# Tuning a helical minibinder against a DnaJ domain-containing protein

The starting design is a 72-residue minibinder that lays two helices against a DnaJ domain-containing protein from Paraburkholderia. Nothing here is measured; structures and outcomes alike are computed.

Target sequence: MATLYEKLGVQPSATEDEIKRAYRKAAMRWHPDRNAGSEETARAAFLDIKDAYNILSDPAQRKIYDDVFAQKMRSWEARVQRMERERAEREEAARAAEQAAYAKLLALAMRFADEGYNRDVVFGVLLGQQCEASRAGQIADSVLALHASRQQKSVSPGPVTNNDKSAQAADHASARSDSATATSGSTLGGLWFQFLNGLRF

Starting binder: SEIEEEFSLHKFQVGILRDMLRKSKNPRFRKKLIKTIYKFYTAMRKLVEKAGNKKLEEEAEREEKEFEEEIS

This is the structural model for those sequences.
Amino acid sequence: MATLYEKLGVQPSATEDEIKRAYRKAAMRWHPDRNAGSEETARAAFLDIKDAYNILSDPAQRKIYDDVFAQKMRSWEARVQRMERERAEREEAARAAEQAAYAKLLALAMRFADEGYNRDVVFGVLLGQQCEASRAGQIADSVLALHASRQQKSVSPGPVTNNDKSAQAADHASARSDSATATSGSTLGGLWFQFLNGLRF
Amino acid sequence: SEIEEEFSLHKFQVGILRDMLRKSKNPRFRKKLIKTIYKFYTAMRKLVEKAGNKKLEEEAEREEKEFEEEIS
Repeated sequence: MATLYEKLGVQPSATEDEIKRAYRKAAMRWHPDRNAGSEETARAAFLDIKDAYNILSDPAQRKIYDDVFAQKMRSWEARVQRMERERAEREEAARAAEQAAYAKLLALAMRFADEGYNRDVVFGVLLGQQCEASRAGQIADSVLALHASRQQKSVSPGPVTNNDKSAQAADHASARSDSATATSGSTLGGLWFQFLNGLRF
Repeated sequence: SEIEEEFSLHKFQVGILRDMLRKSKNPRFRKKLIKTIYKFYTAMRKLVEKAGNKKLEEEAEREEKEFEEEIS
């Protein structure tokens, strides 16, 4: 689907003379005499071109069209950006909730392993927490392997807590995500296409 | 799908024309806009009848009713 300018085959910067010439050219192309055998298609195209010309040929009507179109595109751009931010926030919250849920399951499994319970008991406890069986099996196996490894070492009261947590890593992930999503569709044509196709909705 | 995309496109175009109508005071221009808007609603009805999509049919009817109330 096209703007009124695209329907006439002209640029939005077109002069009144260019618009008139394009209308005459398009009218000739879709005239029923030149489209024998496809007269209904030609008539529909001709009426579509005529409607576009009726609006764009008058400078006052053209200005109103241009202003309304620009306003609609700005509003749509703002809505898209808000929806992208809200989606990113929901995805981040869901990921954080998943990580917290996983950490809770892992801590529970480690506690039972430390108390000397076998793999089957740990697995059953995780299933009792409504954990998927495949995931529960993976957690149980990992925790028991870790526990077996720790039993072969002397227990040290001072575990290393120096982690590689970095604000820089978090900033990089956030900046990349926002940058890649928000700016690639900022052209009028790109935003219009996204809106019309409903690719995000 | 293809029909839903074409419907959404017509709906957006009608939205532009309706906003132009709200901003225009010239009686001749308003008359041209109303005729053009009805052409778009006719195209939307034909599109949804062709597709048999009841959800879009209800949406098209609602949109046209709202327009008729706005201009009454």

On the binder's first helix, Ile16 and Met20 share a hydrophobic patch formed by target Ile64, Tyr65, Val68 and Phe69. Binder Phe12 rests against target Lys72, which also pairs with binder Asp19. From the second helix, Phe29 meets target Gln61, while Thr36 and Lys39 converge on target Asp51.

## Step 1: Leu17 to Val, Phe29 to Met

The variant with Leu17 to Val and Phe29 to Met looks, in prediction, like a worse binder than the start. Originally Leu17 grazes target Ile55 and Phe29 lies against target Gln61. The variant cannot be placed reliably, so I can only suspect that a shorter side chain and a lost ring fill the interface less well.

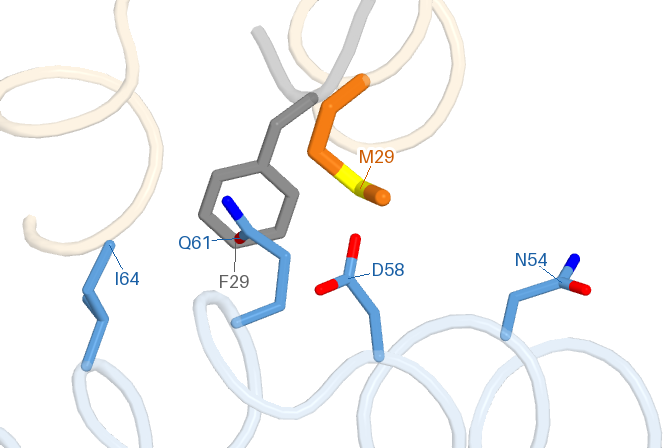
Binder Phe29 to Met near target Asn54, Asp58, Gln61 and Ile64, with the old side chain gray, the new one orange and target residues blue. In every panel, a dashed line is a polar contact in that particular model; the text counts only contacts that most of the models share.

## Step 2: Phe12 to Glu, Lys32 to Tyr

With Phe12 to Glu and Lys32 to Tyr, predicted affinity probably sinks below that of the start. Lys32 has no stable partner, but Phe12 packs against target Lys72 and Phe195. A carboxylate would be a poor substitute for that nonpolar surface, though the variant gives no trustworthy pose to check.

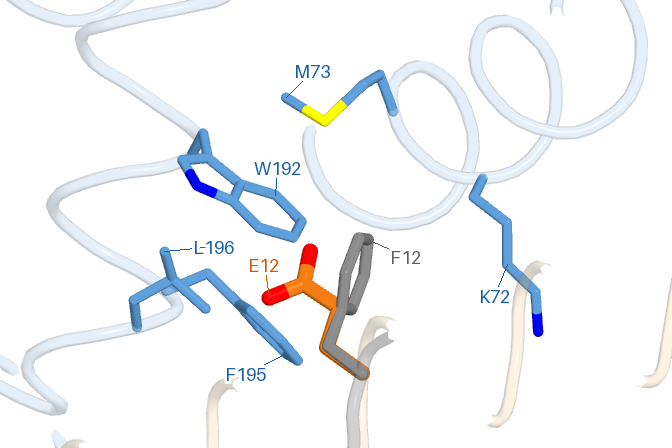
Binder Phe12 to Glu, overlaid on the earlier pose, near target Lys72, Met73 and Phe195.

## Step 3: Ser8 to Tyr, Phe12 to Ile, Met20 to Phe, Phe29 to Met

The binder takes Ser8 to Tyr, Phe12 to Ile, Met20 to Phe and Phe29 to Met, and predicted binding declines. All but Ser8 pack on the target beforehand, so much of the contact surface is reshaped at once. Again the placement is uncertain, and the starting design stays.

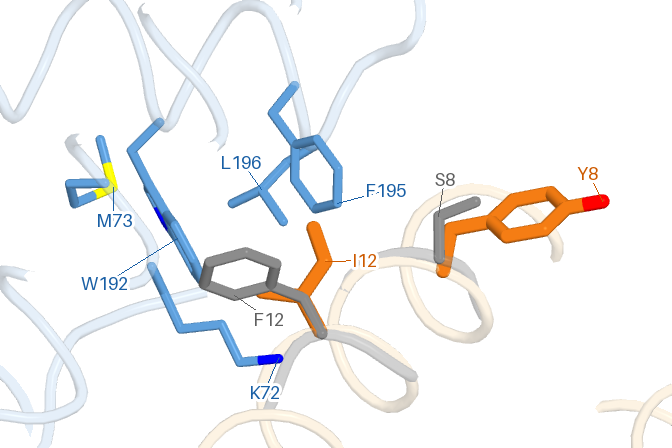
Binder Phe12 to Ile and Ser8 to Tyr, overlaid on the earlier pose, near target Lys72, Trp192 and Phe195.

## Step 4: Leu9 to Ser, Lys39 to Arg

The variant with Leu9 to Ser and Lys39 to Arg is modelled as a far better binder, and both mutations carry forward. On the first helix, Ser9 trades leucine's packing on target Met1 for a hydrogen bond to the backbone of target Ala2. Arg39 keeps the salt bridge to target Asp51 and adds packing on target Leu47, plausibly because its broad guanidinium offers surface as well as charge. Binder Phe29 also picks up target Asp58. Either mutation could account for the gain.

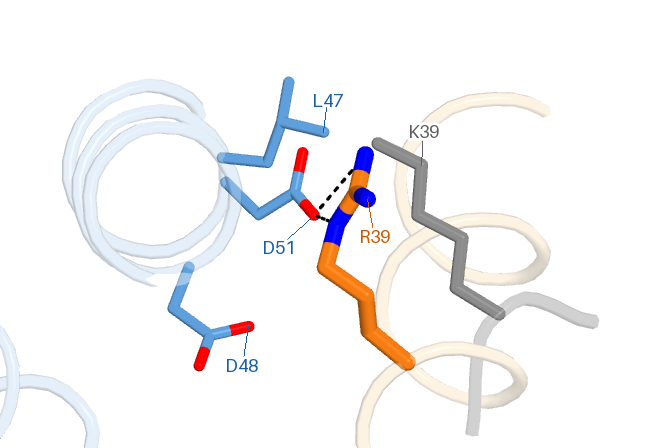
Binder Lys39 to Arg beside target Leu47, Asp48 and Asp51.

## Step 5: Ser9 to Leu, Asp19 to Gly, Arg39 to Lys, Val48 to Ala

With Ser9 to Leu, Asp19 to Gly, Arg39 to Lys and Val48 to Ala, computed affinity falls far below the best design so far. The reversions undo the contacts just gained, and the pose shifts. Gly19 also gives up the salt bridge to target Lys72 and may loosen the first helix. Binder position 48 makes no lasting contact either way.

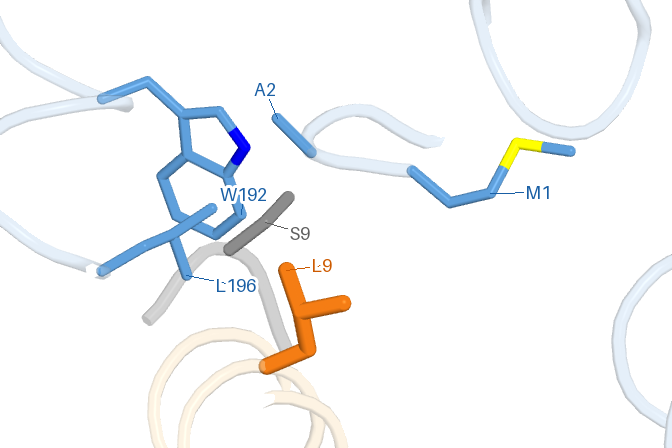
Binder Ser9 to Leu near target Met1, Ala2, Trp192 and Leu196.

## Step 6: Ser8 to Glu, Lys32 to Gln

Next come Ser8 to Glu and Lys32 to Gln; predicted binding improves, and both are kept. Position 8, previously free, now packs on target Leu199. On the second helix, Gln32 settles against target Asn54, which lysine only brushed. A neutral amide may suit that polar neighbour, but the contributions are not separated.

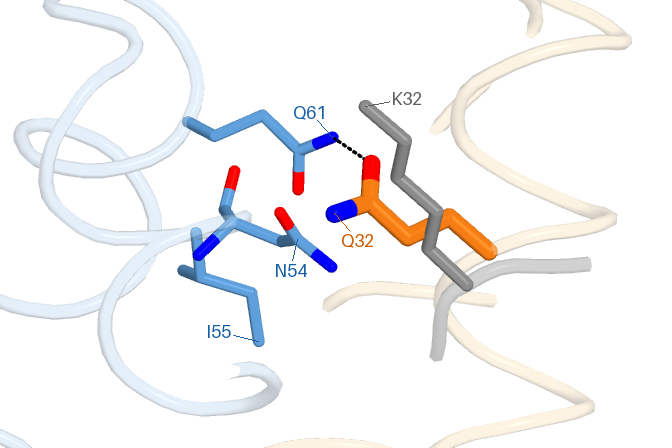
Binder Lys32 to Gln beside target Asn54, Ile55 and Gln61.

## Step 7: Glu8 to Ile, Gln13 to Met, Tyr41 to Phe, Asn53 to Ser

The variant with Glu8 to Ile, Gln13 to Met, Tyr41 to Phe and Asn53 to Ser is predicted to bind neither better nor worse, and is set aside. Ile8 adds target Leu196 to its packing, but Met13 cannot make glutamine's hydrogen bond to target Tyr65 and only skims its surroundings. Binder positions 41 and 53 remain off the interface. Gains and losses, here and elsewhere, may cancel.

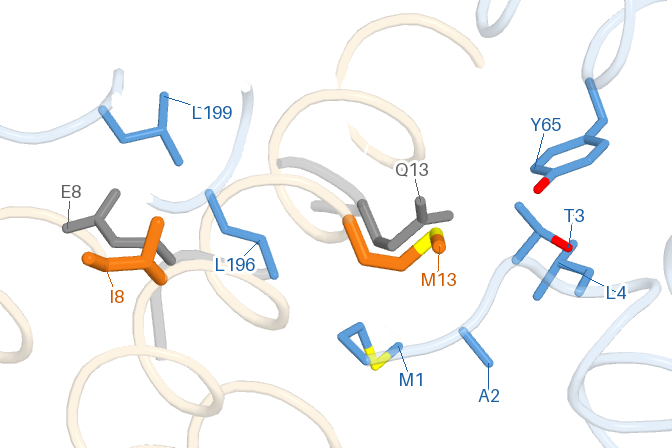
Binder Gln13 to Met and Glu8 to Ile with target Ala2, Thr3, Tyr65, Leu196 and Leu199.

## Step 8: Ile16 to Val, Leu17 to Tyr, Leu21 to Tyr, Phe40 to Lys

With Ile16 to Val, Leu17 to Tyr, Leu21 to Tyr and Phe40 to Lys, expected affinity rises, and all four carry forward. Val16 loses target Phe69 but holds its other partners, while the larger Tyr17 packs on target Ile55, which leucine hardly reached. Position 21 still has no regular partner. Lys40 bridges to target Asp48, at the price of a like charge near target Lys7, where phenylalanine used to pack.

The pose also shifts: binder Met20 gains target Ile55 and Val68, and binder Ser24 hydrogen-bonds to target Gln61. Meanwhile binder Gln13 loses its bond to target Tyr65, and binder Gln32 eases off target Asn54. The benefit may lie in this reseating as a whole.

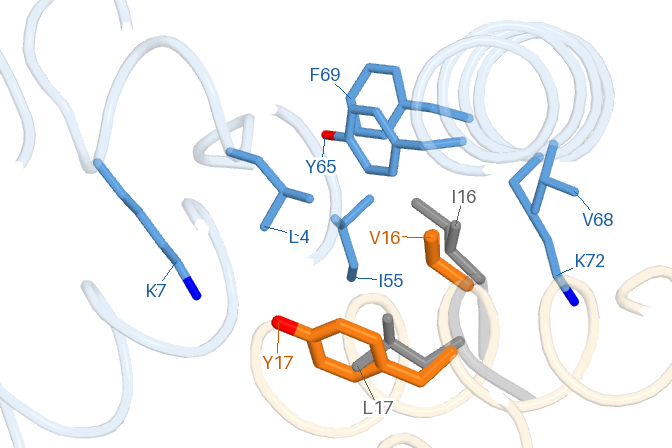
Binder Ile16 to Val and Leu17 to Tyr among target Ile55, Tyr65, Val68, Phe69 and Lys72.

## Step 9: Phe29 to Leu, Arg39 to Lys

The binder receives Phe29 to Leu and Arg39 to Lys, and the computed outcome is a decline. Leu29 keeps target Gln61 but loses Asp58. Arg39 by now spans target Leu47, Asp48 and Asp51, whereas lysine holds only Asp51. Binder Ser24 and Thr36 lose contacts too. Both replacements seem to cover too little of the target.

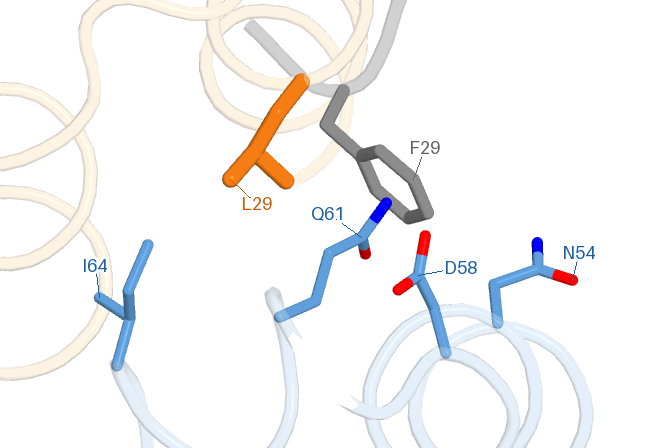
Binder Phe29 to Leu near target Asn54, Asp58, Gln61 and Ile64.

## Step 10: Glu8 to Ile, Gln32 to Leu

The variant with Glu8 to Ile and Gln32 to Leu looks, as modelled, no better or worse than the best design so far, which stays. Glu8 has no settled contact in the current pose, while Ile8 reaches target Leu196. Leu32 firms up a glancing contact with target Asn54. This extra hydrophobic packing apparently buys little.

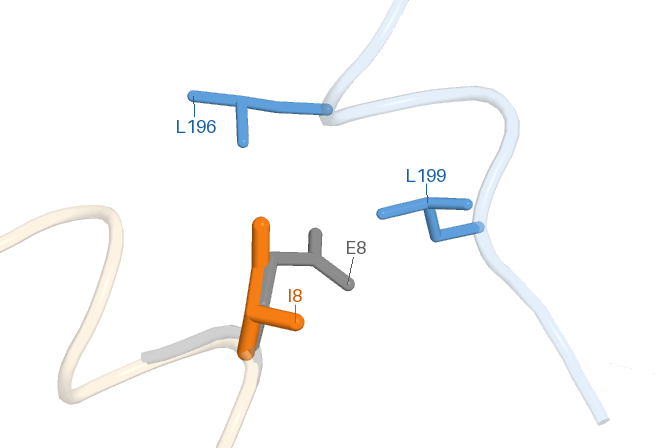
Binder Glu8 to Ile near target Leu196 and Leu199, with the old binder laid onto the new pose.

## Step 11: Ser24 to Thr, Thr36 to Ala

With Ser24 to Thr and Thr36 to Ala, predicted affinity probably stays level, and neither is kept. In the loop, Thr24 preserves the hydrogen bond to target Gln61. Ala36 still packs on target Asp51 but loses threonine's hydrogen bond to it. Either that bond matters little, or new packing by binder Tyr17 and Gln32 compensates.

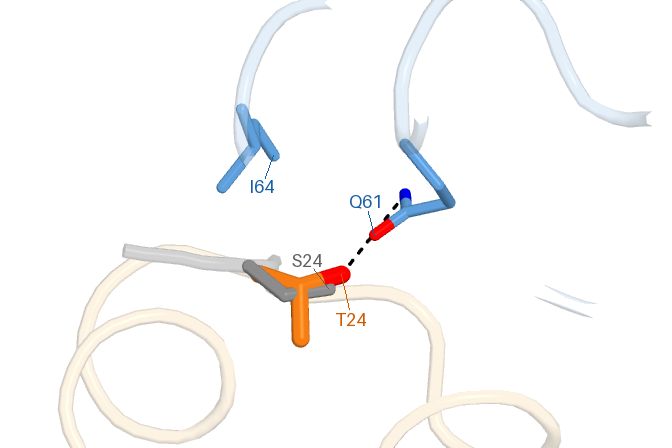
Binder Ser24 to Thr beside target Gln61 and Ile64.

## Step 12: Asn26 to Leu, Gln32 to Asn

The mutations are Asn26 to Leu and Gln32 to Asn, and computed binding is essentially unchanged. Loop position 26 grazes target Gln61 with either side chain, and the shorter Asn32 drops an already faint contact with target Asn54. Little seems to be at stake, and neither is adopted.

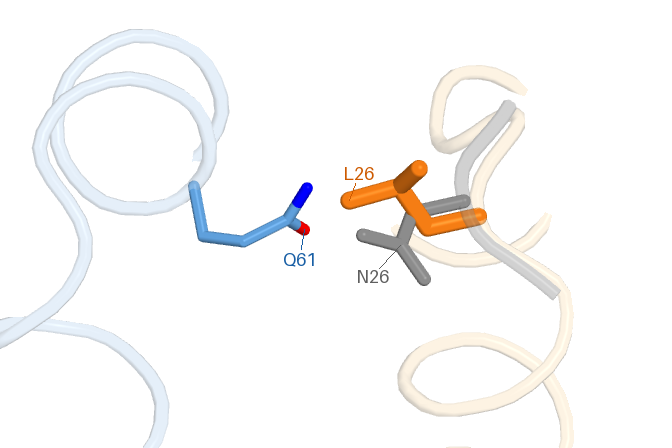
Binder Asn26 to Leu near target Gln61.

## Step 13: Phe29 to Tyr, Lys40 to Tyr

The variant with Phe29 to Tyr and Lys40 to Tyr is predicted to bind about as well as the best design so far, and does not replace it. Tyr29 retains the ring's packing and adds a hydrogen bond to the backbone of target Asn54. Tyr40 hydrogen-bonds to target Lys7 and Asp48, removing both a repulsion and a salt bridge, perhaps an even trade.

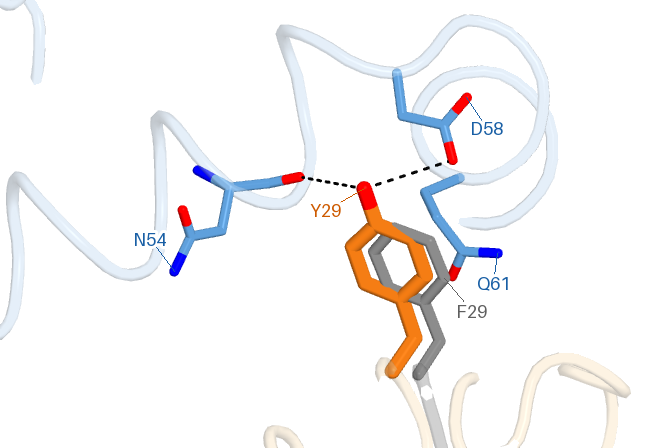
Binder Phe29 to Tyr with target Asn54, Asp58 and Gln61.

## Step 14: Lys23 to Glu, Phe29 to Leu, Gln32 to Leu, Thr36 to Gln

With Lys23 to Glu, Phe29 to Leu, Gln32 to Leu and Thr36 to Gln, modelled affinity sinks. Glu23 loosens the first helix's packing on target Val68, and Leu29 again loses target Asp58. Binder Met20 and Ser24 lose target Ile55 and Gln61, respectively. Leu32 packs on target Asn54 and Gln36 stays on target Asp51, evidently without making up the difference. Leu29 is a recurring suspect, though never tested alone.

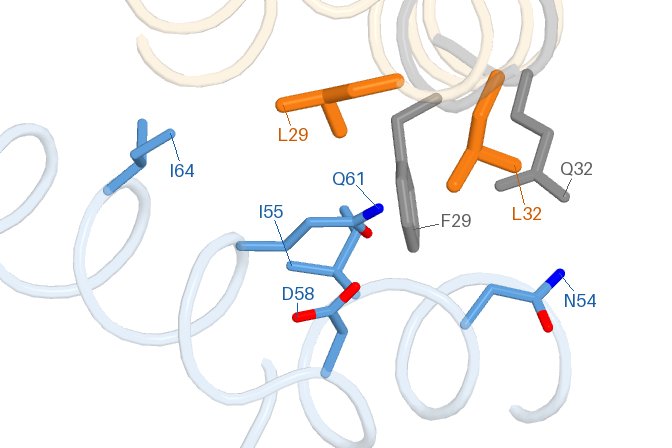
Binder Phe29 to Leu and Gln32 to Leu near target Asn54, Ile55, Asp58 and Gln61.

## Step 15: Asp19 to Glu, Ser24 to Asp

The binder takes Asp19 to Glu and Ser24 to Asp, with no real change in predicted binding, so neither is kept. Glu19 still packs on target Val68 and Lys72 but loses the salt bridge, suggesting that it is not essential. Asp24, like serine, hydrogen-bonds to target Gln61.

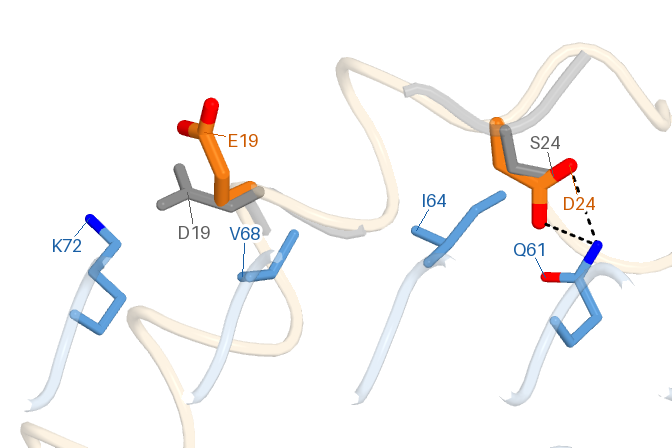
Binder Asp19 to Glu and Ser24 to Asp with target Gln61, Ile64, Val68 and Lys72.

## The resulting design and what the target wants

The best design overall comes from step 8 and has this sequence: SEIEEEFESHKFQVGVYRDMYRKSKNPRFRKQLIKTIYRKYTAMRKLVEKAGNKKLEEEAEREEKEFEEEIS

It carries Glu8, Ser9, Val16, Tyr17, Tyr21, Gln32, Arg39 and Lys40. Its interface is confidently modelled, and it is predicted to bind far better than the start.

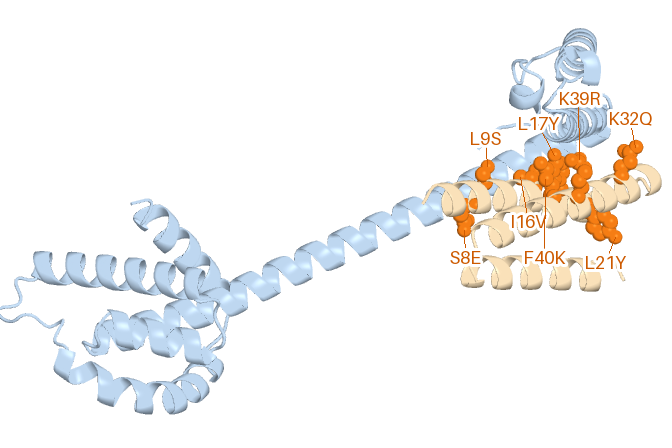
The whole final complex, target pale blue and binder pale orange, with side chains that differ from the start as orange spheres.

The predictions favor a hydrophobic face on the binder's first helix: Phe12 against target Met1, Phe69, Lys72 and Met73, Val16 and Met20 over target Tyr65 and Val68, and a large residue such as Tyr17 reaching target Ile55. At loop position 24, serine, threonine or aspartate can each hydrogen-bond to target Gln61.

On the second helix, they favor an aromatic ring at 29 across target Asp58 and Gln61, arginine at 39 for target Asp48 and Asp51, and lysine or tyrosine at 40 as a partner for target Asp48. Extra hydrophobicity at binder positions 8 and 32 brings no evident gain. Although the mutations always come in groups, the predictions argue against removing the binder's rings at 12 and 29, returning to lysine at 39, or putting glycine at 19.